Researcher: An arginine on a short helix stands out at this site, near two glutamates and flanked by hydrophobic patches. The target is a putative restriction endonuclease domain-containing protein from a Gemmatimonadota bacterium, possibly just one domain of it, and the binder is a nanobody.

The target sequence is MFRGVETSPLLTAEEVERISLPGKQVELVRGRLVVREPPGTWHGAIAAKLAYYLGDFVYRDELGLVFAQDTGFKIAADPDTVRAPDVAFVARERAGLVRARGYAALAPDLLAEILSPDDAPA

The starting nanobody is EVQLVESGGGLVQAGGSLRLSCAASGSISNRILQRWYRQAPGKQRELVASIFSDGYTIYVDSVKGRFTISRDNAENTLYLQMNSLKPEDTAVYYCWDLIYDLGPENYWGQGTQVTVSS

Folding the sequences together gives this model.
């Protein structure tokens, strides 16, 4: 931090794609980096169960794609916002916007954030 | 805490070269991204070049092919090699460092003046 009124420069989604912080979850909120610790084991188990049940429902009827943790979605630009929800769903009509590399430039049709015991007030 | 100190600025004739250095001191854990910025009088600070932890580099169009960002991790020093300098490159040049410790932290250097005479 320097010169009082100076703030950190903004980042883009493309830059965040190249950032490697092993063992951390990285998001971008209006151009500013947000770093979270990996979730606890309870959180992971619940996220996996949710993805399984949602996937069972979604894939039986070919409704779209279900995404697990660490999948980033670019939901706003200039400044960029990239969110990585615990579980997400994108309907079939929009599934063609999903890319093999980089963040998909879309907001999921459904997203879930799992509250864990570690999210409770200390 | 990290401190950044730029050096290598000065007066140079158009077409000349300068190499800027940015020495980092203090406790540096995980370096995420480093950049050079510049600020001409009466103008906003603008990005010049970036280098990521994996060595990937990005340049603004006005300096591509003329400037090279690099670093020496053993000496904790960031460099900007500036060739084919033009009067419009005249500015105060700042280094900027984004690291991760207990969270993301960014640091600015104090700046070094580069003046390119025609």
């Amino acid at each position: 931090m320097f010169r009082g009124v100076e703030t950190s420069p903004l980042l883009t989604a493309e830059e965040v794609e190249r950032i490697s912080l092993p063992g951390k979850q990285v998001e971008l909120v209006r151009g500013r980096l947000v770093v979270r610790e990996p979730p606890g084991t309870w959180h992971g188990a619940i996220a996996a169960k949710l993805a399984y049940y949602l996937g069972d429902f979604v894939y039986r009827d070919e409704l779209g794609l279900v995404f697990a943790q660490d999948t980033g979605f670019k939901i706003a630009a200039d400044p960029d916002t990239v969110r990585a929800p615990d579980v997400a769903f994108v309907a079939r009509e929009r599934a063609g916007l999903v890319r093999a590399r980089g963040y998909a430039a879309l907001a999921p049709d459904l997203l879930a954030e799992i509250l864990s015991p570690d999210d409770a007030p200390a | 805490e990290v401190q950044l100190v730029e050096s290598g600025g000065g007066l140079v004739q158009a077409g000349g070269s300068l190499r800027l250095s940015c020495a980092a001191s203090g406790s540096i854990s995980n370096r995420i991204l480093q950049r050079w910025y510049r600020q001409a009088p009466g103008k906003q600070r603008e990005l010049v070049a970036s280098i990521f932890s994996d060595g990937y580099t990005i340049y603004v169009d006005s300096v591509k092919g003329r400037f090279t960002i690099s670093r020496d991790n053993a000496e904790n020093t960031l460099y900007l090699q500036m060739n084919s300098l033009k009067p419009e490159d005249t500015a105060v040049y700042y280094c900027w460092d984004l690291i991760y410790d207990l969270g993301p932290e960014n640091y600015w250097g104090q700046g070094t003046q580069v003046t390119v005479s025609s």

Modeller: That arginine is the target's R18, and the glutamates are E14 and E15. Numbering runs sequentially along each chain, without an antibody scheme. All structures and binding effects here are computed, not measured.

Researcher: Each step mutates the incumbent, the best nanobody so far. What do I32V in CDR1 and L98N in CDR3 do?

Modeller: They are expected to reduce affinity sharply. I32 rests against the target's I19 and L21, while L98 grazes its L11. The variant cannot be placed reliably. Both mutations remove hydrophobic surface, a plausible cause, but their effects are inseparable.

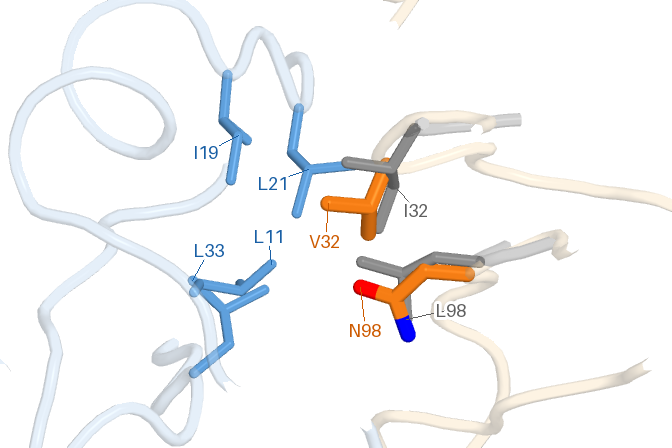
I32V and L98N near the target's L11, I19, L21 and L33, with old side chains gray, new ones orange and target residues blue. Here and below, any dashes link polar atoms that lie close in one sampled model; the text goes by what most predictions agree on, which may be fewer bonds.

Researcher: What about S50Y in CDR2 with Y100R in CDR3?

Modeller: The modelled interaction gets much weaker. S50 sits at the edge of the target's E15, and Y100 lies across its L21, K24 and V35. No dependable binding geometry emerges for the variant, so crowding at 50 or positive charge near K24 is only conjecture.

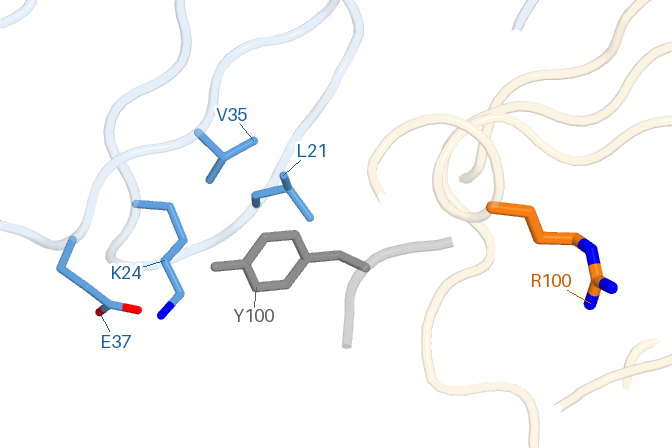
Y100R, with the variant laid onto the earlier design's pose, near the target's L21, K24, V35 and E37.

Researcher: And Y56N in CDR2 with Y100N?

Modeller: Expected affinity is about unchanged, so the incumbent stays. N56 gives up the tyrosine's contact with the target's R18, and N100 keeps only V35. The binder's D54 also loses its salt bridge to R18, while its P104 meets the target's L33. Neither aromatic ring appears essential here.

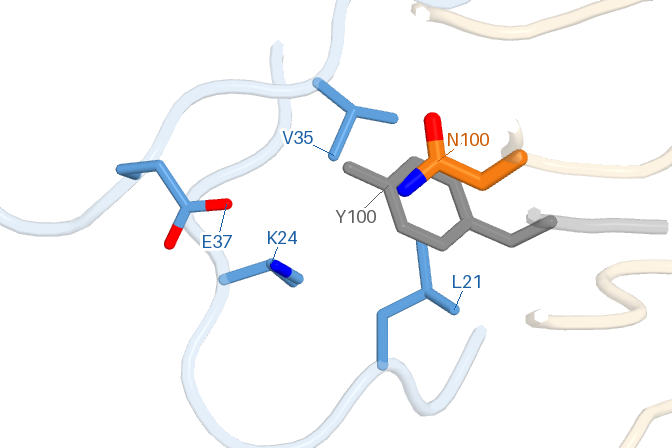
Y100N beside the target's L21, K24, V35 and E37.

Researcher: How does Y56S fare alone?

Modeller: The modelled interaction holds roughly level, and the mutation is not kept. Serine only brushes the target's R18, but the binder's I58 now leans on that arginine, perhaps compensating. The salt bridge from the binder's D54 disappears again, suggesting it contributes little overall.

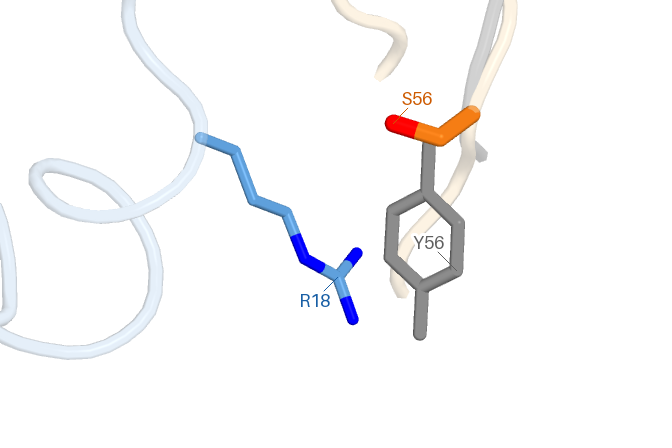
Y56S beside the target's R18.

Researcher: What happens with I32F and R35K, both in CDR1?

Modeller: Affinity is expected to fall steeply. In the incumbent, I32 nestles against the target's I19 and L21, and R35 forms a salt bridge with its E15. The variant's placement is too uncertain to interpret. Phenylalanine may be too bulky, or lysine may poorly replace arginine's broad hydrogen-bonding tip.

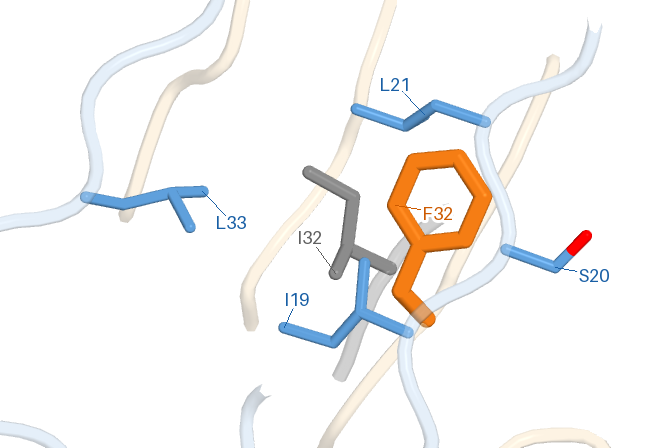
I32F among the target's I19, S20, L21 and L33.

Researcher: Take L98V with Y107F, in CDR3.

Modeller: The modelled interaction weakens greatly, leaving no trustworthy arrangement to inspect. Beforehand, L98 only skims the target's L11, and Y107 has no lasting contact, so the interface doesn't explain the loss. These residues might support the shape of their own loop.

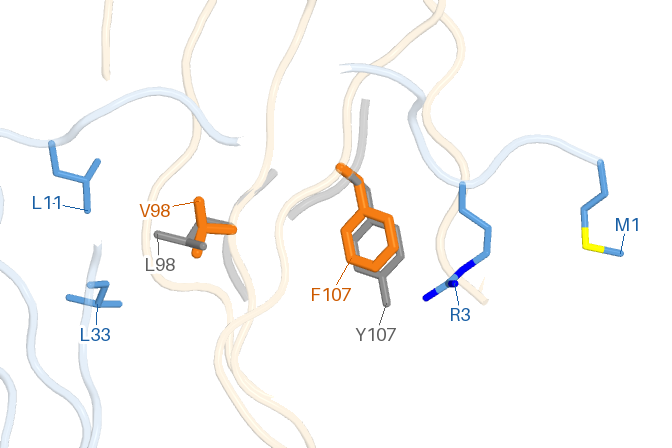
L98V and Y107F with the target's M1, R3, L11 and L33.

Researcher: What does D54T do in CDR2?

Modeller: It is expected to enhance affinity, and this variant becomes the incumbent. Aspartate's salt bridge with the target's R18 gives way to light threonine contacts with R18 and S20. Those alone hardly explain the gain. One inference is that the exposed ion pair does not repay the cost of stripping water from a carboxylate, whereas neutral threonine fits more cheaply.

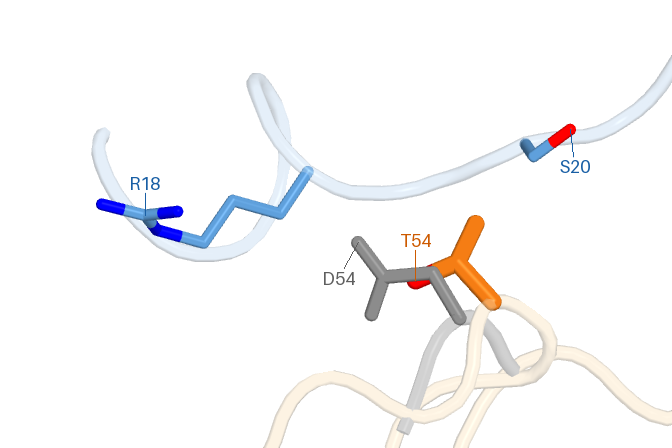
D54T near the target's R18 and S20.

Researcher: Suppose T54D is combined with W96F in CDR3.

Modeller: The modelled interaction becomes far weaker. T54 lightly meets the target's R18 and S20, and W96 covers its P9, but the variant finds no convincing position. Since T54D merely restores the starting residue, this is the starting nanobody plus W96F. That implicates the lost tryptophan, whose broad face probably suits proline better than a smaller ring does.

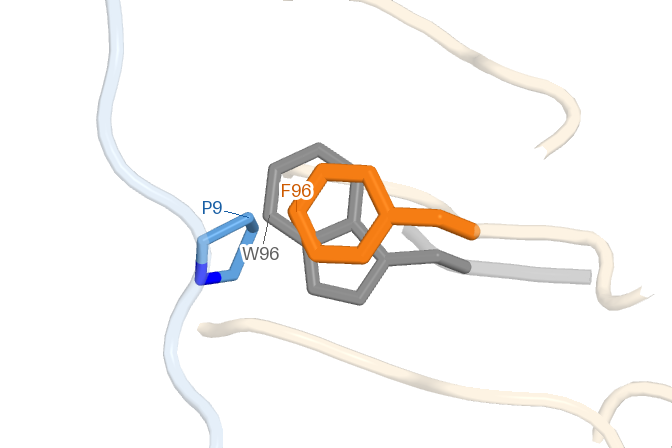
W96F beside the target's P9.

Researcher: And S53N in CDR2?

Modeller: Expected affinity barely moves, so the incumbent stands. Where serine grazes the target's S20, asparagine presses against it and hydrogen-bonds to its backbone. The binder's T54 also gains a bond to the target's R18 backbone and contact with I19, and the binder's N106 bonds to the target's S8. New hydrogen bonds may simply replace ones made with water.

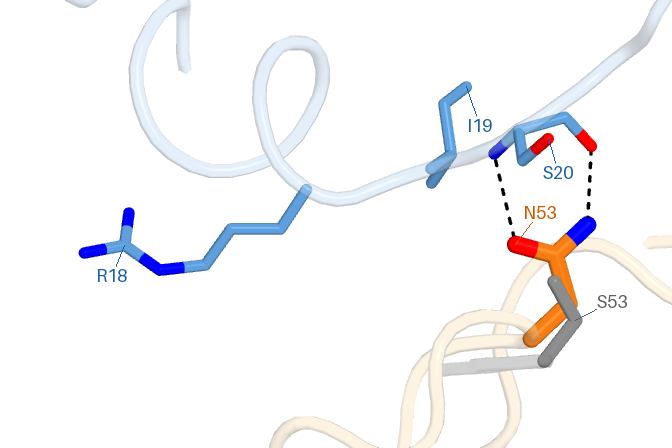
S53N alongside the target's R18, I19 and S20.

Researcher: What comes of S50D with T54N?

Modeller: The pair is expected to reduce affinity. D50 puts a negative charge close to the target's E15, which serine only brushes. N54 loses threonine's light contacts, and the binder's F52 leaves the target's I19, though framework W108 gains a bond to the target's T7 backbone. Repulsion is a likely contributor, but it isn't isolated.

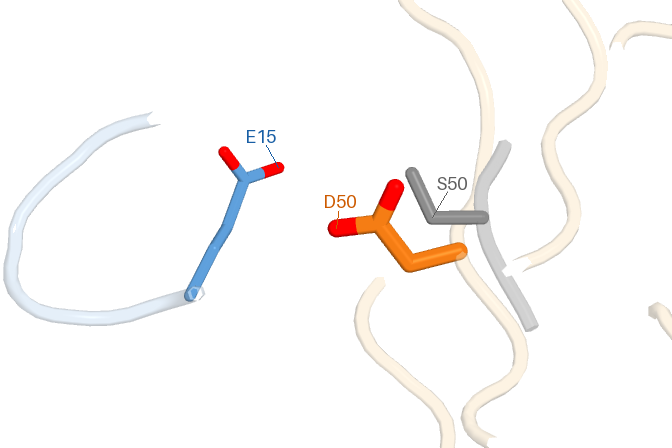
S50D next to the target's E15.

Researcher: How about P104V and N106D in CDR3?

Modeller: The modelled interaction gets stronger, and both mutations enter the incumbent. Proline contacts the target's V35, whereas valine reaches both V35 and L33 on its strands. D106 keeps asparagine's contact with the target's S8 and adds a hydrogen bond. The binder's I32 also meets the target's L33, and the binder's own L33 and L98 settle against the target's L11. Fuller hydrophobic burial may help, though neither mutation can be credited alone.

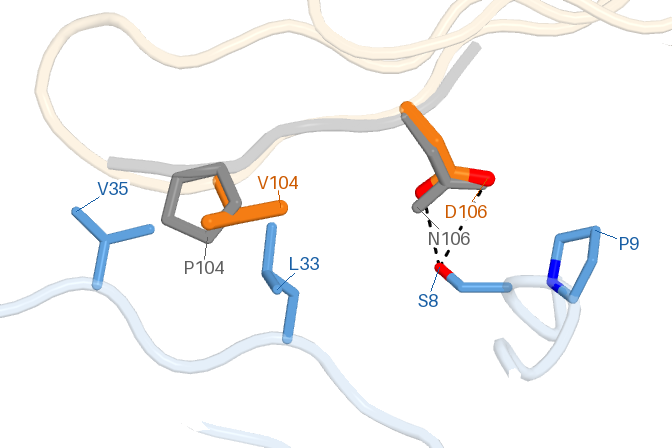
N106D and P104V with the target's S8, P9, L33 and V35.

Researcher: What of N30G in CDR1 together with Y100R?

Modeller: Affinity is expected to drop. Glycine loses asparagine's contact with the target's L21. R100 leaves L21 too, while still touching K24 and V35. It gains a salt bridge to the target's E37 but brings positive charge near K24. The binder's L33 and L98 also part from the target's L11. The new ion pair apparently cannot offset all this.

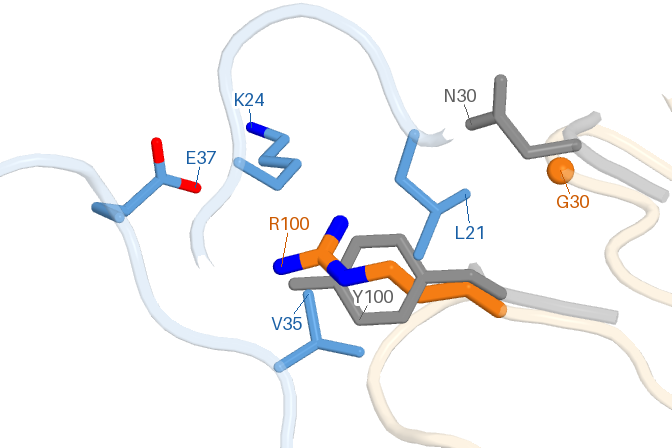
Y100R and N30G near the target's L21, K24, V35 and E37.

Researcher: And F52H with Y56H, in CDR2?

Modeller: The modelled interaction gets weaker. H52 keeps phenylalanine's contacts with the target's E15, R18 and I19 and bonds to the E15 backbone. H56 stays against R18 and adds a hydrogen bond. The binder's R35 bonds to the target's L10 backbone, and the binder's S50 bonds to E15. However, the binder's L33 shifts from the target's L11 to E15, and its I32 leaves the target's L33. Those hydrophobic losses may outweigh the polar gains.

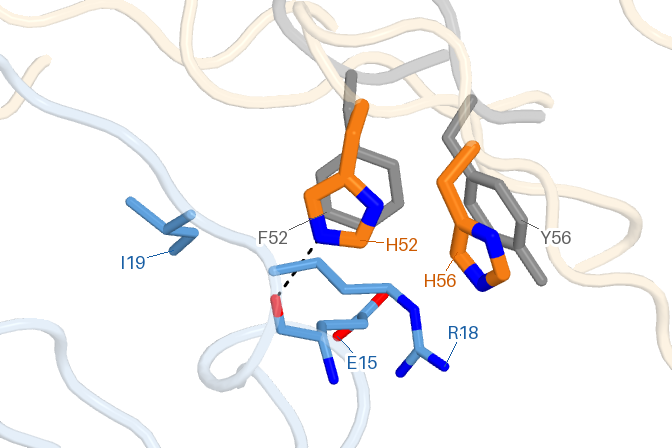
F52H and Y56H around the target's E15, R18 and I19.

Researcher: What follows from F52T with S53N?

Modeller: Together they are expected to enhance affinity, giving a new incumbent. T52 retains the ring's contacts with the target's E15, R18 and I19 and bonds to the R18 backbone. N53 lies against I19 and S20, bonding to the S20 backbone. The binder's R35 and S50 gain the same bonds as with the histidines, and its L33 reaches the target's E15, this time without the hydrophobic losses. S53N alone is neutral on an earlier incumbent, so the smaller residue at 52 may matter, by itself or in partnership.

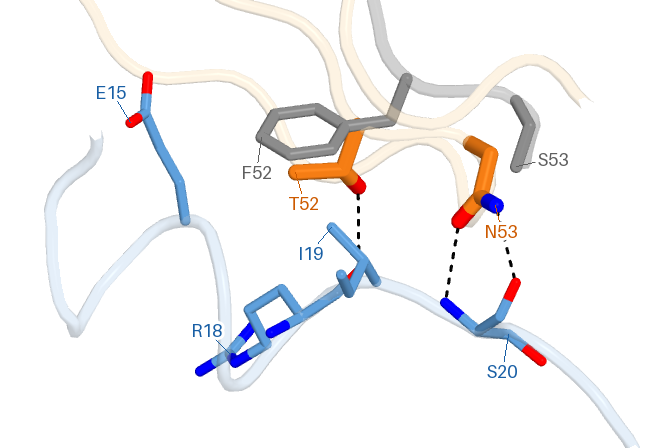
F52T and S53N with the target's E15, R18, I19 and S20.

Researcher: Consider I58L in CDR2 and V104I in CDR3.

Modeller: The modelled interaction is essentially the same, and neither mutation is carried forward. L58 touches the target's E14 and E15 as isoleucine does. I104 sits more fully against the target's L33 and V35, which valine now only skims. Both positions seem to tolerate similar aliphatic side chains.

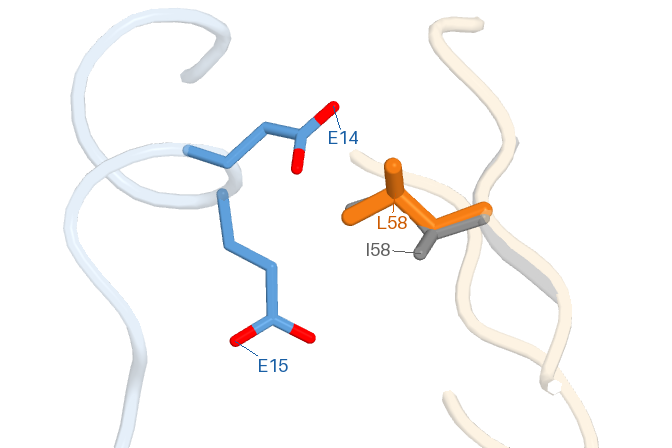
I58L beside the target's E14 and E15.

Researcher: And S50R with D106N?

Modeller: Affinity is expected to stay about level, leaving the incumbent in place. R50 replaces serine's hydrogen bond to the target's E15 with a salt bridge, but the binder's T52 and I58 lose contact with that glutamate. N106 drops aspartate's bond to the target's S8 and merely brushes T7, S8 and P9. Gains and losses may cancel.

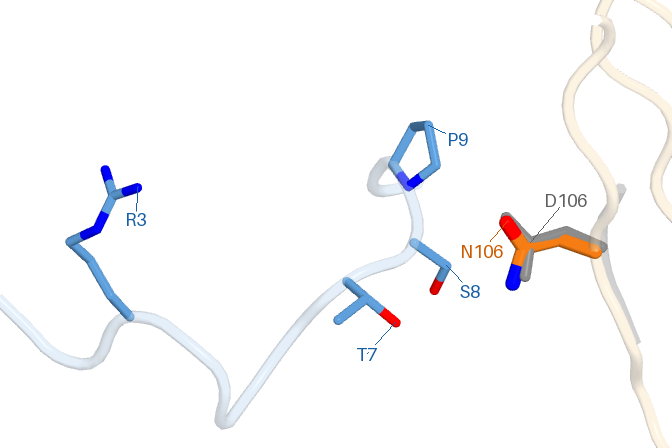
D106N near the target's R3, T7, S8 and P9.

Researcher: Which design is best overall?

Modeller: The one carrying F52T, S53N, D54T, P104V and N106D. Its modelled interaction is far stronger than the starting nanobody's, though the predicted interface is only moderately certain.

Its sequence is EVQLVESGGGLVQAGGSLRLSCAASGSISNRILQRWYRQAPGKQRELVASITNTGYTIYVDSVKGRFTISRDNAENTLYLQMNSLKPEDTAVYYCWDLIYDLGVEDYWGQGTQVTVSS

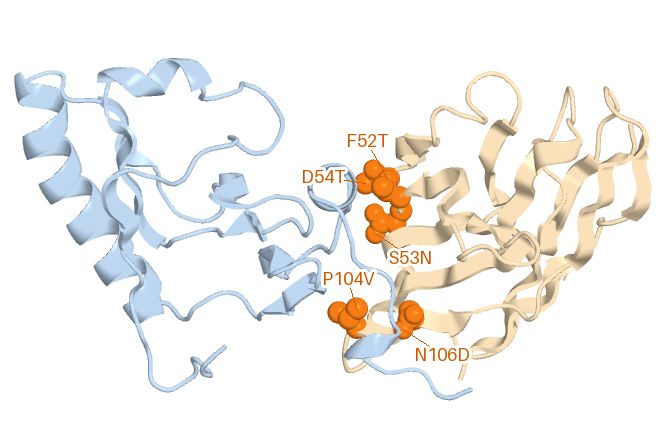
The whole final complex, with the target pale blue, the binder pale orange and side chains that differ from the start as orange spheres.

Researcher: What does this target want from a binder?

Modeller: The predictions favor hydrophobic cover on both sides of the helix. The binder's W96, with framework Y37 and W108, surrounds the target's P9. The binder's L33 and L98 cover the target's L11, and its I32 meets the target's I19, L21 and L33. The binder's Y100 lies over the target's L21, K24 and V35, though it appears replaceable, and position 104 accepts valine or isoleucine.

Along the helix and the following loop, they favor compact, neutral polar side chains at binder positions 52 to 54, bonding to the target's R18 and S20 backbone. The binder's R35 and S50 engage the target's E15, its Y56 and I58 lie against E14, and its D106 bonds to the target's S8.

They argue against shrinking the binder's W96. More tentatively, because the mutations come in pairs, they disfavor altering I32, R35 or L98, placing an acid at 50 or arginine at 100, and using histidines at 52 and 56. An extra salt bridge or hydrogen bond alone is no assurance of higher predicted affinity, especially when hydrophobic contact is lost.